Antibody side chains at a muconolactone isomerase domain

The target is a muconolactone isomerase domain-containing protein from Corynebacterium alimapuense. Its site combines two helical stretches, rich in acidic residues, with neighbouring loops that present prolines and aromatic side chains.

Target sequence: MPGQLFEGQLMSTWLIRLSAQLPAEMDPEARADLIERTRLAVEGWPEVQLWRLVGGWSVVAVVNSEHPHELIVELPLYPWLTVNIEPLAAF

The binder is an antibody Fv, which starts as: VH: EVQLQQSGPDLVKPGASVKISCKTSGYTFTDLAIHWVKQSHGKSLEWIGGINTLTGKTSYNQKFKDKATMTVDKSSSTGYMELRSLTSEDSAVYYCTRSEGYLVAPDIFDYWGQGTLVTVSS VL: DIQMTQTTSSLSASLGDRVTITCSASQGISGFLNWYQQKPDGTVKLLIYYASLKQSGVPSRFSGSGSGTDYSLTISNLEPEDIATYYCQQAYSKPVTFGGGTKLEIK

The predicted pose of the binder on its target:
Amino acid sequence: MPGQLFEGQLMSTWLIRLSAQLPAEMDPEARADLIERTRLAVEGWPEVQLWRLVGGWSVVAVVNSEHPHELIVELPLYPWLTVNIEPLAAF
Amino acid sequence: EVQLQQSGPDLVKPGASVKISCKTSGYTFTDLAIHWVKQSHGKSLEWIGGINTLTGKTSYNQKFKDKATMTVDKSSSTGYMELRSLTSEDSAVYYCTRSEGYLVAPDIFDYWGQGTLVTVSS
Amino acid sequence: DIQMTQTTSSLSASLGDRVTITCSASQGISGFLNWYQQKPDGTVKLLIYYASLKQSGVPSRFSGSGSGTDYSLTISNLEPEDIATYYCQQAYSKPVTFGGGTKLEIK
């Protein structure tokens, strides 16, 4: 997989797509809190490029990481996320 | 079927250490975190901490940070908790359990081990 | 730390009764509240998560409700196998904390 050298380390670039499917009967305060905590966590990823998709909770991220799965499993919404991770290469 | 099978009961002397095992089966070990819970005198439950089985990262209840050490062995799908410098206050039943949210999502403990009795006596 | 209080430590009821067990938090927990059943032999099972969601395989007679600081577990038709101790647990913030438990006995 192609990678980008950064500070003497080889790192891969990933396209990450996340969407959340929370139970309709979940307490509204719990739902809102989980969404906010997850937004803050993703925004805190180092050097991340982010987009939010309109309608429901969905995020597109581009990251440089050796282990993108490790970022994702520690998200508050992780149990309800559909996750897609694809490698990226420069033109 | 999901199972968390804990090691058998231990009778230990004050000042010693004990290591409790939690062997999992029926699911992919690294998909969920392992957590540990203490139950004293058949009453209140206390969360000791959790370990991310994918990364080995830990989160401890501050009360137990100097008492307990959690580790995992991915090759055997087994979590471990070592209790050190044992005193009579450490006599309890210790449970392992799993959480879908690893360490950060709200902890929901859906399956539990059978518990391990630790008795500290002189 | 968030303190979880189950004021009733022991409760007696007859078979077929509707039983309600309560749990309160020292601060709002936004519905991050789970219920567990511990049988006399020590076996622990998750019943309810996020205040009101039922775990797979849990009988329909169990339900949970509440918001803010106040939560409850209801058993609508008490059966002999429901003899157990019931614990609430908040998942709002670390450290995770449990209520003191409510032991349910059949008259």

Binder residues carry the prefix H: or L: for the heavy or light chain and are numbered sequentially along each chain; target residues have no prefix. Each mutant is made from, and compared with, the best design so far, called the reference. All structures and binding effects are computed rather than measured.

The first mutation, L:Y50F, removes the hydroxyl from a CDR-L2 tyrosine lying against M26 and W80. Against the target, this mutant is predicted to perform better than the starting design. The phenylalanine keeps the same partners, and H:P106 gains contact with W80. This nonpolar patch probably suits a side chain without a polar tip. The mutant becomes the reference.

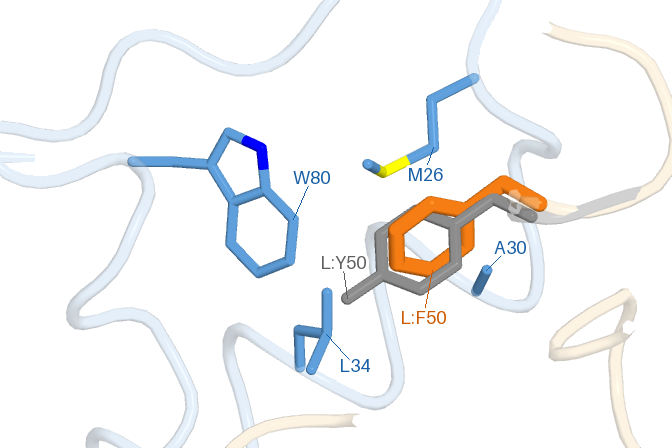
L:Y50F beside M26, A30, L34 and W80, with the old side chain gray, the new one orange and target residues blue. Each close-up shows one of several predicted models, with close polar atoms joined by dashes; the description keeps to bonds found in a majority of the models.

H:L103I changes a CDR-H3 leucine that rests on E74 and hydrogen-bonds to it through the backbone. The binder bearing it is expected to engage the target less tightly than the reference does. Isoleucine only grazes E74, and the hydrogen bond disappears, perhaps because branching close to the main chain disturbs the loop.

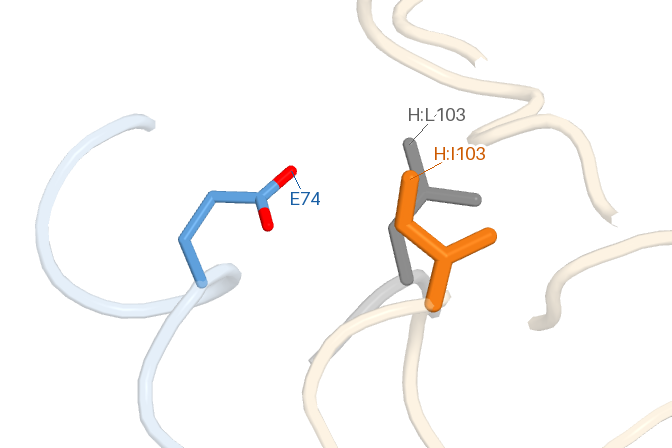
H:L103I beside target E74.

H:L103R replaces the same leucine, while L:S30R replaces a CDR-L1 serine that touches and hydrogen-bonds to E29. This mutant is predicted to show far weaker binding than the reference. It has no reliably modelled position on the target, so contacts cannot explain the loss or assign it to either arginine.

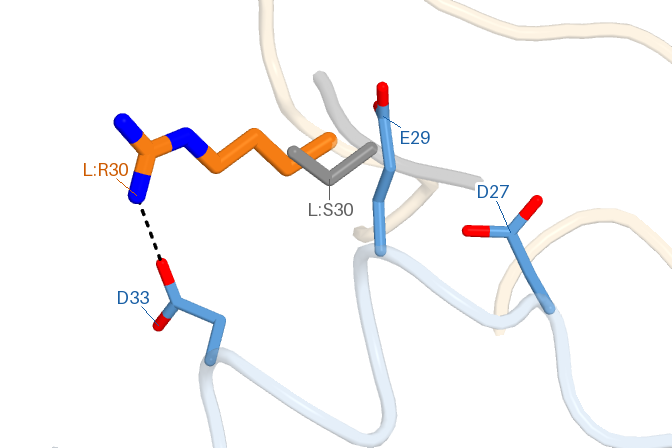
L:S30R near target D27, E29 and D33.

Within CDR-H3, H:G101R is paired with H:V104A. The glycine just reaches P79; the valine lies against E74 and P76, with its backbone bonded to E74. The mutant binds far worse, according to the prediction. Its placement is uncertain, though crowding by arginine or loss of valine's packing surface could contribute.

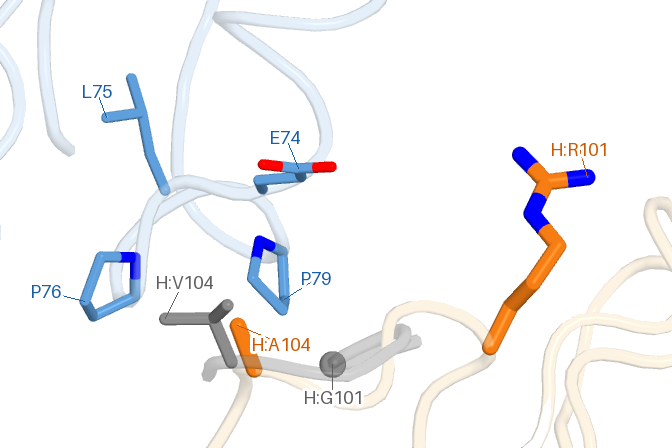
H:V104A and H:G101R with target E74, L75, P76 and P79.

L:F32L and L:L53K alter a CDR-L1 ring that covers A30, D33 and L34 and a CDR-L2 leucine that meets P23 and E25. The mutant is computed to perform far worse than the reference. No dependable binding geometry emerges. Each mutation alters a hydrophobic contact, but their separate effects are unknown.

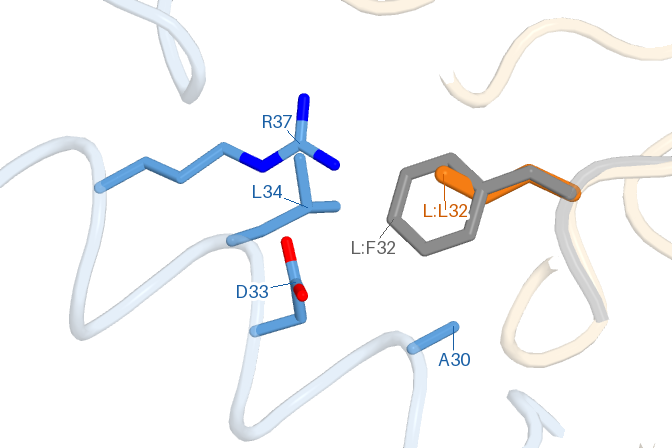
L:F32L, overlaid on the earlier design's pose, with target A30, D33, L34 and R37.

H:E100L replaces a CDR-H3 glutamate resting on P79, and L:A51T a CDR-L2 alanine with no steady target contact. The resulting binder is predicted to engage the target more tightly than the reference does. Leucine retains P79 and threonine brushes D27. Elsewhere, H:I108 reaches W80, L:F32 reaches R37 and L:L53 reaches M26, although H:L54 stops packing against E70 and H:L103 against E74. Removing a negative charge beside a proline on an acidic surface plausibly helps, but neither mutation is tested alone. Both are carried forward.

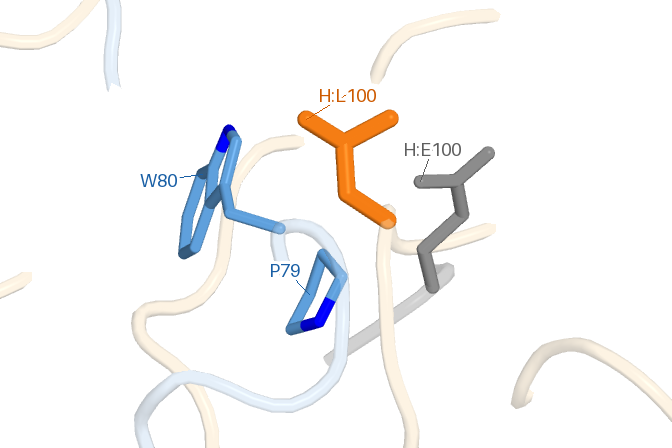
H:E100L beside target P79 and W80.

L:F32L now appears with L:Y49F. The ring at L:32 touches A30, D33 and R37, whereas the framework tyrosine has no consistent partner. The mutant is expected to show weaker binding than the reference. Leucine keeps only A30, L:F49 scarcely reaches W80, and H:A105 loses P79. The smaller side chain at L:32 seems unable to span the helix as a ring does.

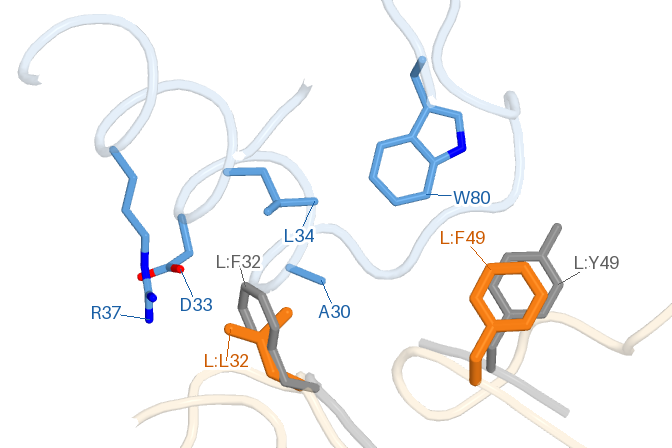
L:F32L and L:Y49F with target A30, D33, L34, R37 and W80.

In CDR-H2, H:N52D and H:L54Y change an asparagine hydrogen-bonded to E74 and a leucine touching V73. In the model, this mutant binds far worse. Aspartate puts a negative charge beside E74, tyrosine finds no stable contact, and the backbones of H:L103 and H:V104 lose their bonds to E74. Repulsion may dislodge the glutamate from this network, with the lost V73 packing adding to the cost.

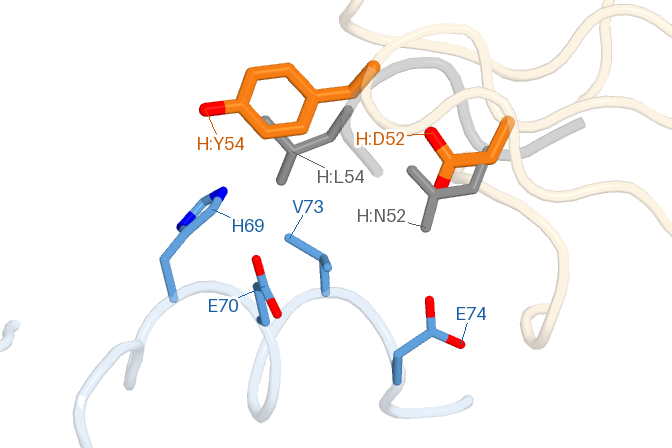
H:L54Y and H:N52D with target H69, E70, V73 and E74.

L:F32Y adds a hydroxyl to the ring over A30, D33 and R37, while L:F50L shrinks the residue against M26, A30 and W80. Against the target, the mutant is predicted to perform better than the reference. Tyrosine lies along D33, L34 and R37 and hydrogen-bonds to D33 and the backbone of L34. Leucine retains only W80, which H:I108 no longer touches. The new polar bonds probably outweigh the reduced packing, although the mutations are not separated. Both enter the reference.

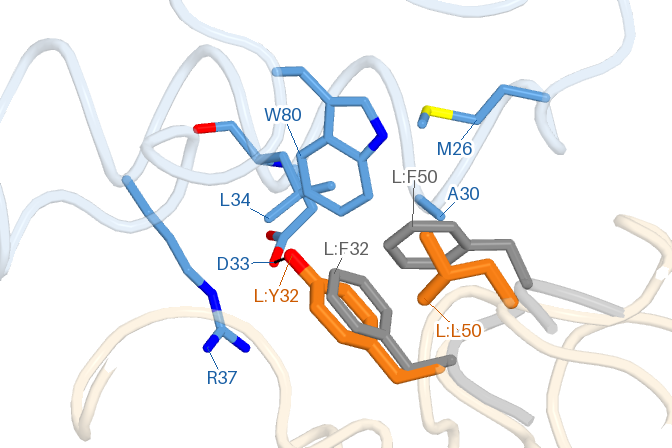
L:F32Y and L:F50L with target M26, A30, D33, L34, R37 and W80.

H:N52I, on its own, makes the asparagine bonded to E74 nonpolar. This binder is expected to engage the target far less tightly than the reference does. Isoleucine still touches E74, and H:K57 forms a salt bridge to it, but the backbone bonds from H:L103 and H:V104 vanish. The asparagine's amide apparently positions E74 for CDR-H3, a role that a nearby charge does not replace.

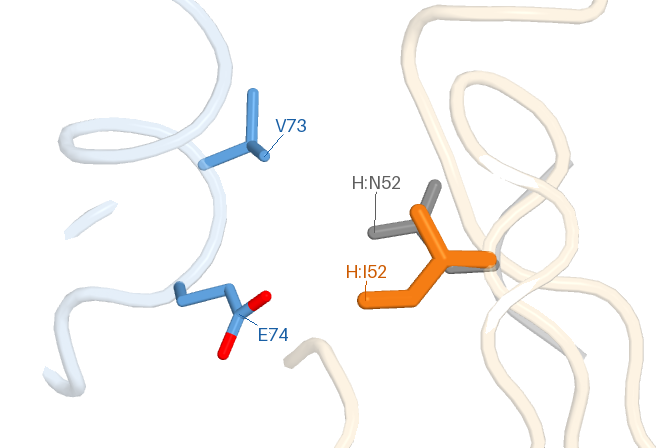
H:N52I beside target V73 and E74.

H:A105L enlarges a CDR-H3 alanine set against P76 and P79, and L:T51N changes the threonine now resting on D27. Predicted binding is on par with the reference, which is retained. Asparagine and the neighbouring L:S52 hydrogen-bond to D27, but leucine only skims R37 and P76, H:P106 loses W80 and H:L54 loses V73. Light-chain gains may offset heavy-chain losses.

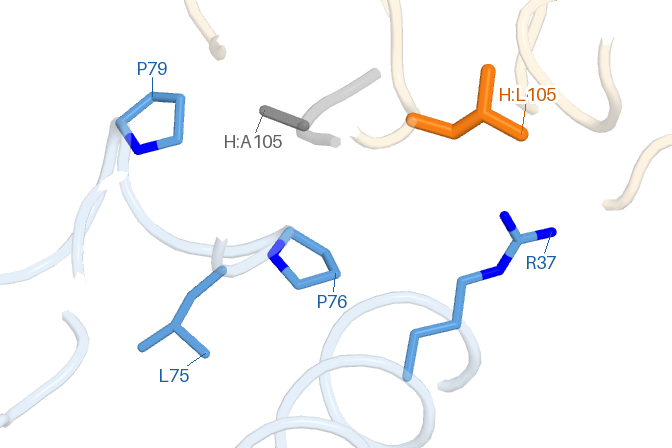
H:A105L with target R37, L75, P76 and P79.

H:Y102G removes the CDR-H3 ring that meets V73 and Y78, while H:V104L lengthens the valine against E74 and P76. The mutant binds worse, by prediction. Glycine makes a main-chain hydrogen bond with V73 but leaves Y78; leucine preserves the E74 interactions but loses P76. Either loss of nonpolar packing could explain the decline.

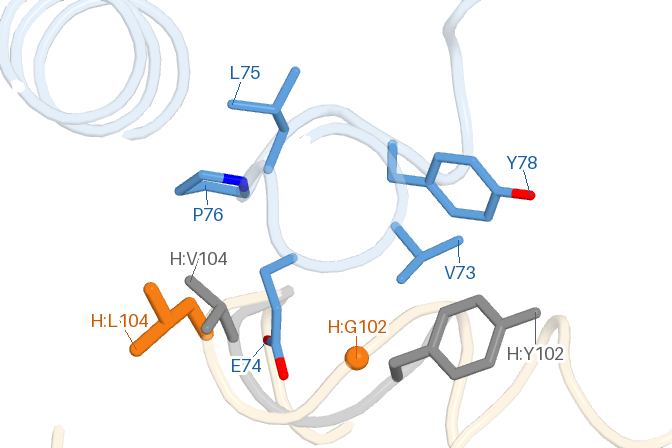
H:V104L and H:Y102G with target V73, E74, L75, P76 and Y78.

H:L103I returns with L:G31A. The leucine's backbone bonds to E74, and the CDR-L1 glycine lightly touches D27, E29 and A30. The mutant is modelled as performing worse than the reference. Alanine takes over the D27 contact from L:T51, and isoleucine again loses the E74 bond. Its earlier result alone suggests that H:L103I accounts for at least part of the loss.

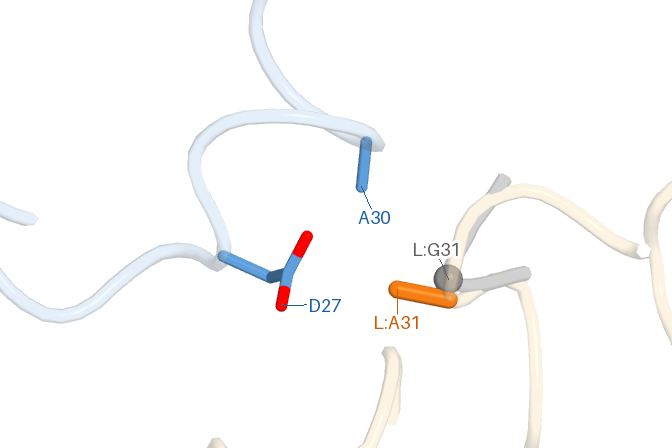
L:G31A beside target D27 and A30.

H:N52K puts a positive charge in place of E74's asparagine partner, and H:A105W a large ring in place of the alanine on P76 and P79. The binder bearing them is predicted to engage the target far less tightly than the reference does. Lysine forms a salt bridge with E74, and tryptophan meets L34, R37 and P76 but not P79. Meanwhile H:L103 loses its E74 bond, H:Y102 loses Y78 and H:L54 loses V73. The larger residues seem to make contacts at their neighbours' expense.

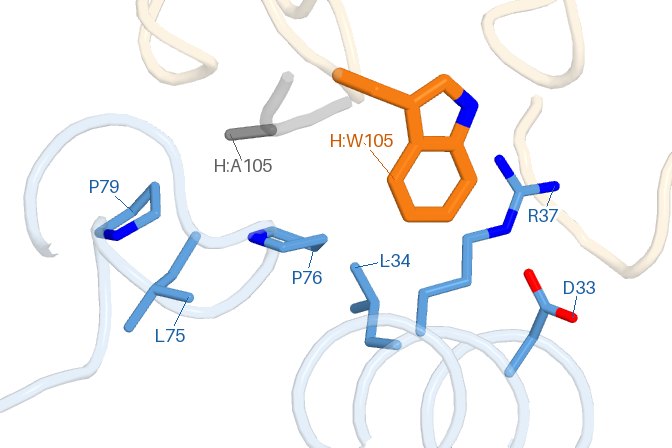
H:A105W with target D33, L34, R37, L75, P76 and P79.

H:Y102W enlarges the ring on V73 and Y78, and L:G31E adds an acid where glycine skirts D27, E29 and A30. The mutant is expected to show far weaker binding than the reference. The complex cannot be modelled with confidence, so crowding by tryptophan and repulsion of glutamate remain conjectures.

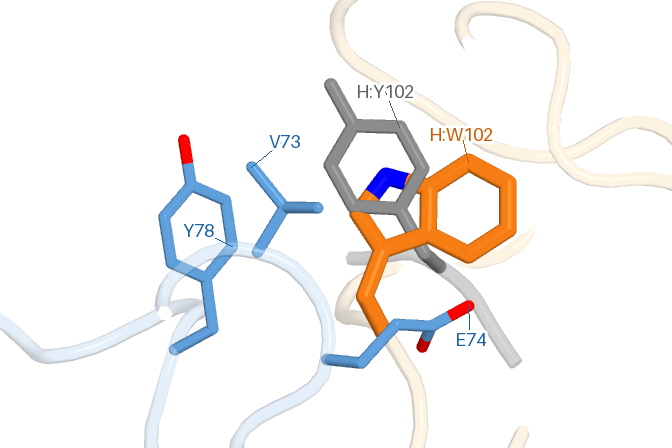
H:Y102W, overlaid on the earlier design's pose, with target V73, E74 and Y78.

L:Y92A truncates a CDR-L3 tyrosine whose backbone hydrogen-bonds to R37. The mutant binds worse in the computation. Alanine makes no lasting contact, and L:Y32 loses its R37 packing and its bond to L34, although the H:V104 backbone picks up R37. The ring at L:92 may therefore hold its own backbone and L:Y32 in place.

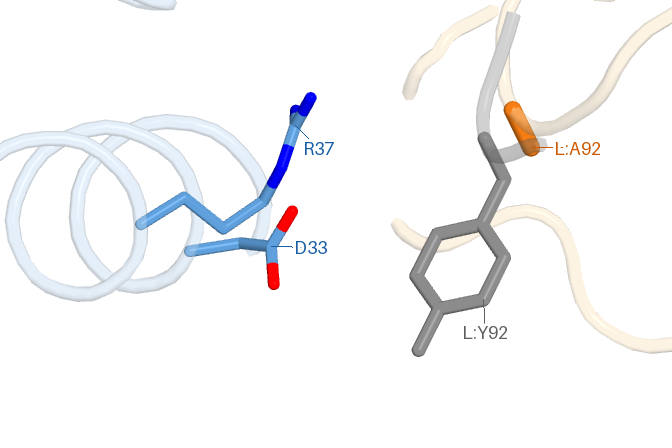
L:Y92A near target D33 and R37.

H:A105F replaces the alanine on P76 and P79, and L:S30R the serine whose main chain now bonds to that of A30. Against the target, the mutant is predicted to perform worse than the reference. Arginine keeps that bond, touches E29 and forms a salt bridge with D33. Phenylalanine meets R37 and P76, but P79 is lost, as is the contact between H:L54 and V73. These losses accompany every enlargement of H:A105 tried, suggesting that bulk here shifts the heavy chain.

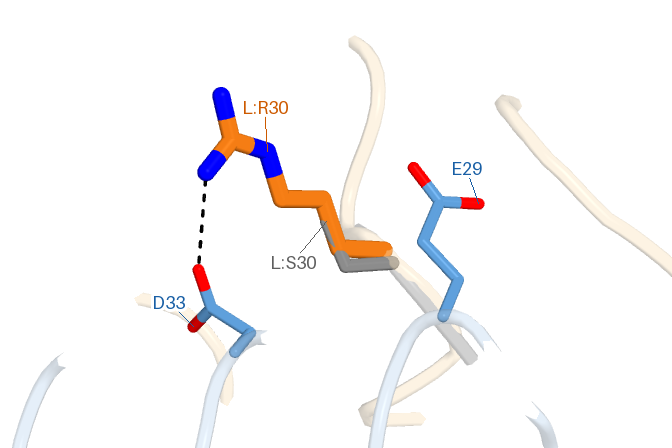
L:S30R beside target E29 and D33.

H:Y102N exchanges the ring on V73 and Y78 for an amide, and L:T51Y enlarges the threonine on D27. This binder is expected to engage the target far less tightly than the reference does. Tyrosine keeps D27, while asparagine touches V73 and bonds to it through the backbone but leaves Y78. H:L103 and H:V104 lose their E74 bonds, and new links from H:D31 to target H69 and from H:K57 to E74 evidently do not compensate. The ring at H:102 may help seat the loop, though its effect is not isolated.

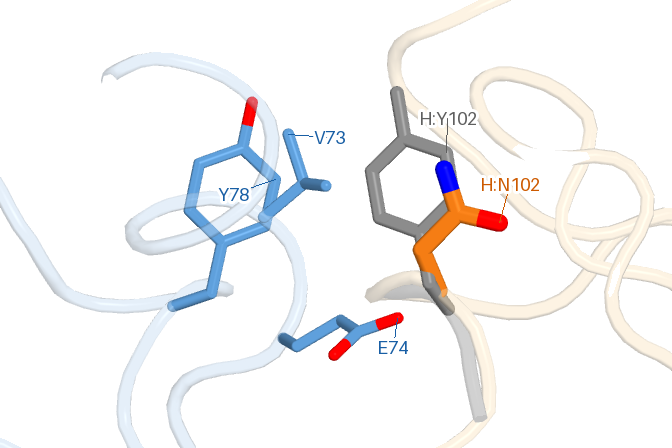
H:Y102N with target V73, E74 and Y78.

The best design overall carries H:E100L, L:F32Y, L:A51T and L:Y50L, the last reached by way of phenylalanine. It is predicted to bind far better than the starting design, and its interface is modelled with confidence.

Final sequence: VH: EVQLQQSGPDLVKPGASVKISCKTSGYTFTDLAIHWVKQSHGKSLEWIGGINTLTGKTSYNQKFKDKATMTVDKSSSTGYMELRSLTSEDSAVYYCTRSLGYLVAPDIFDYWGQGTLVTVSS VL: DIQMTQTTSSLSASLGDRVTITCSASQGISGYLNWYQQKPDGTVKLLIYLTSLKQSGVPSRFSGSGSGTDYSLTISNLEPEDIATYYCQQAYSKPVTFGGGTKLEIK

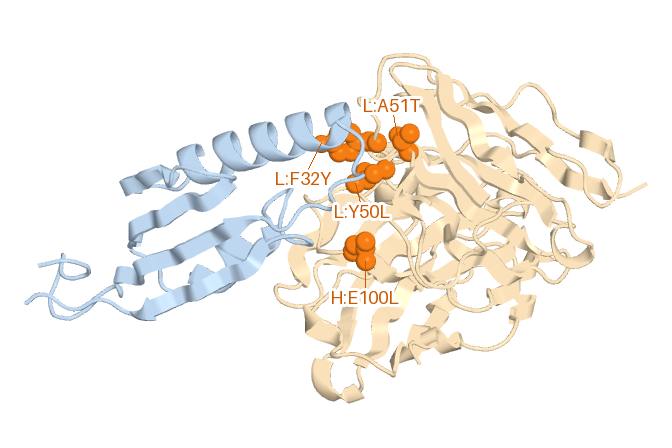
The final complex, with the target pale blue, the binder pale orange and side chains that differ from the start as orange spheres.

The predictions favor a binder that holds E74 with neutral hydrogen-bond donors: asparagine at H:52 and the backbones of leucine at H:103 and valine at H:104. Around these they favor close-fitting packing, with tyrosine at H:102 against V73 and Y78, a small alanine at H:105 against P76 and P79, and leucine at H:54 against V73. On the other helix, they favor tyrosine at L:32, bonded to D33 and L34 and probably supported by tyrosine at L:92 near R37. A nonpolar residue suits L:50 beside W80, and leucine at H:100 on P79 is favored together with threonine at L:51 on D27.

The predictions disfavor an acidic, basic or nonpolar replacement for H:N52, isoleucine at H:103, aromatic bulk at H:105, and loss of the rings at H:102, L:32 or L:92, though several of these preferences rest on paired mutations. In these models, a new salt bridge does not make up for disturbed hydrogen bonds to E74 or for lost packing around it.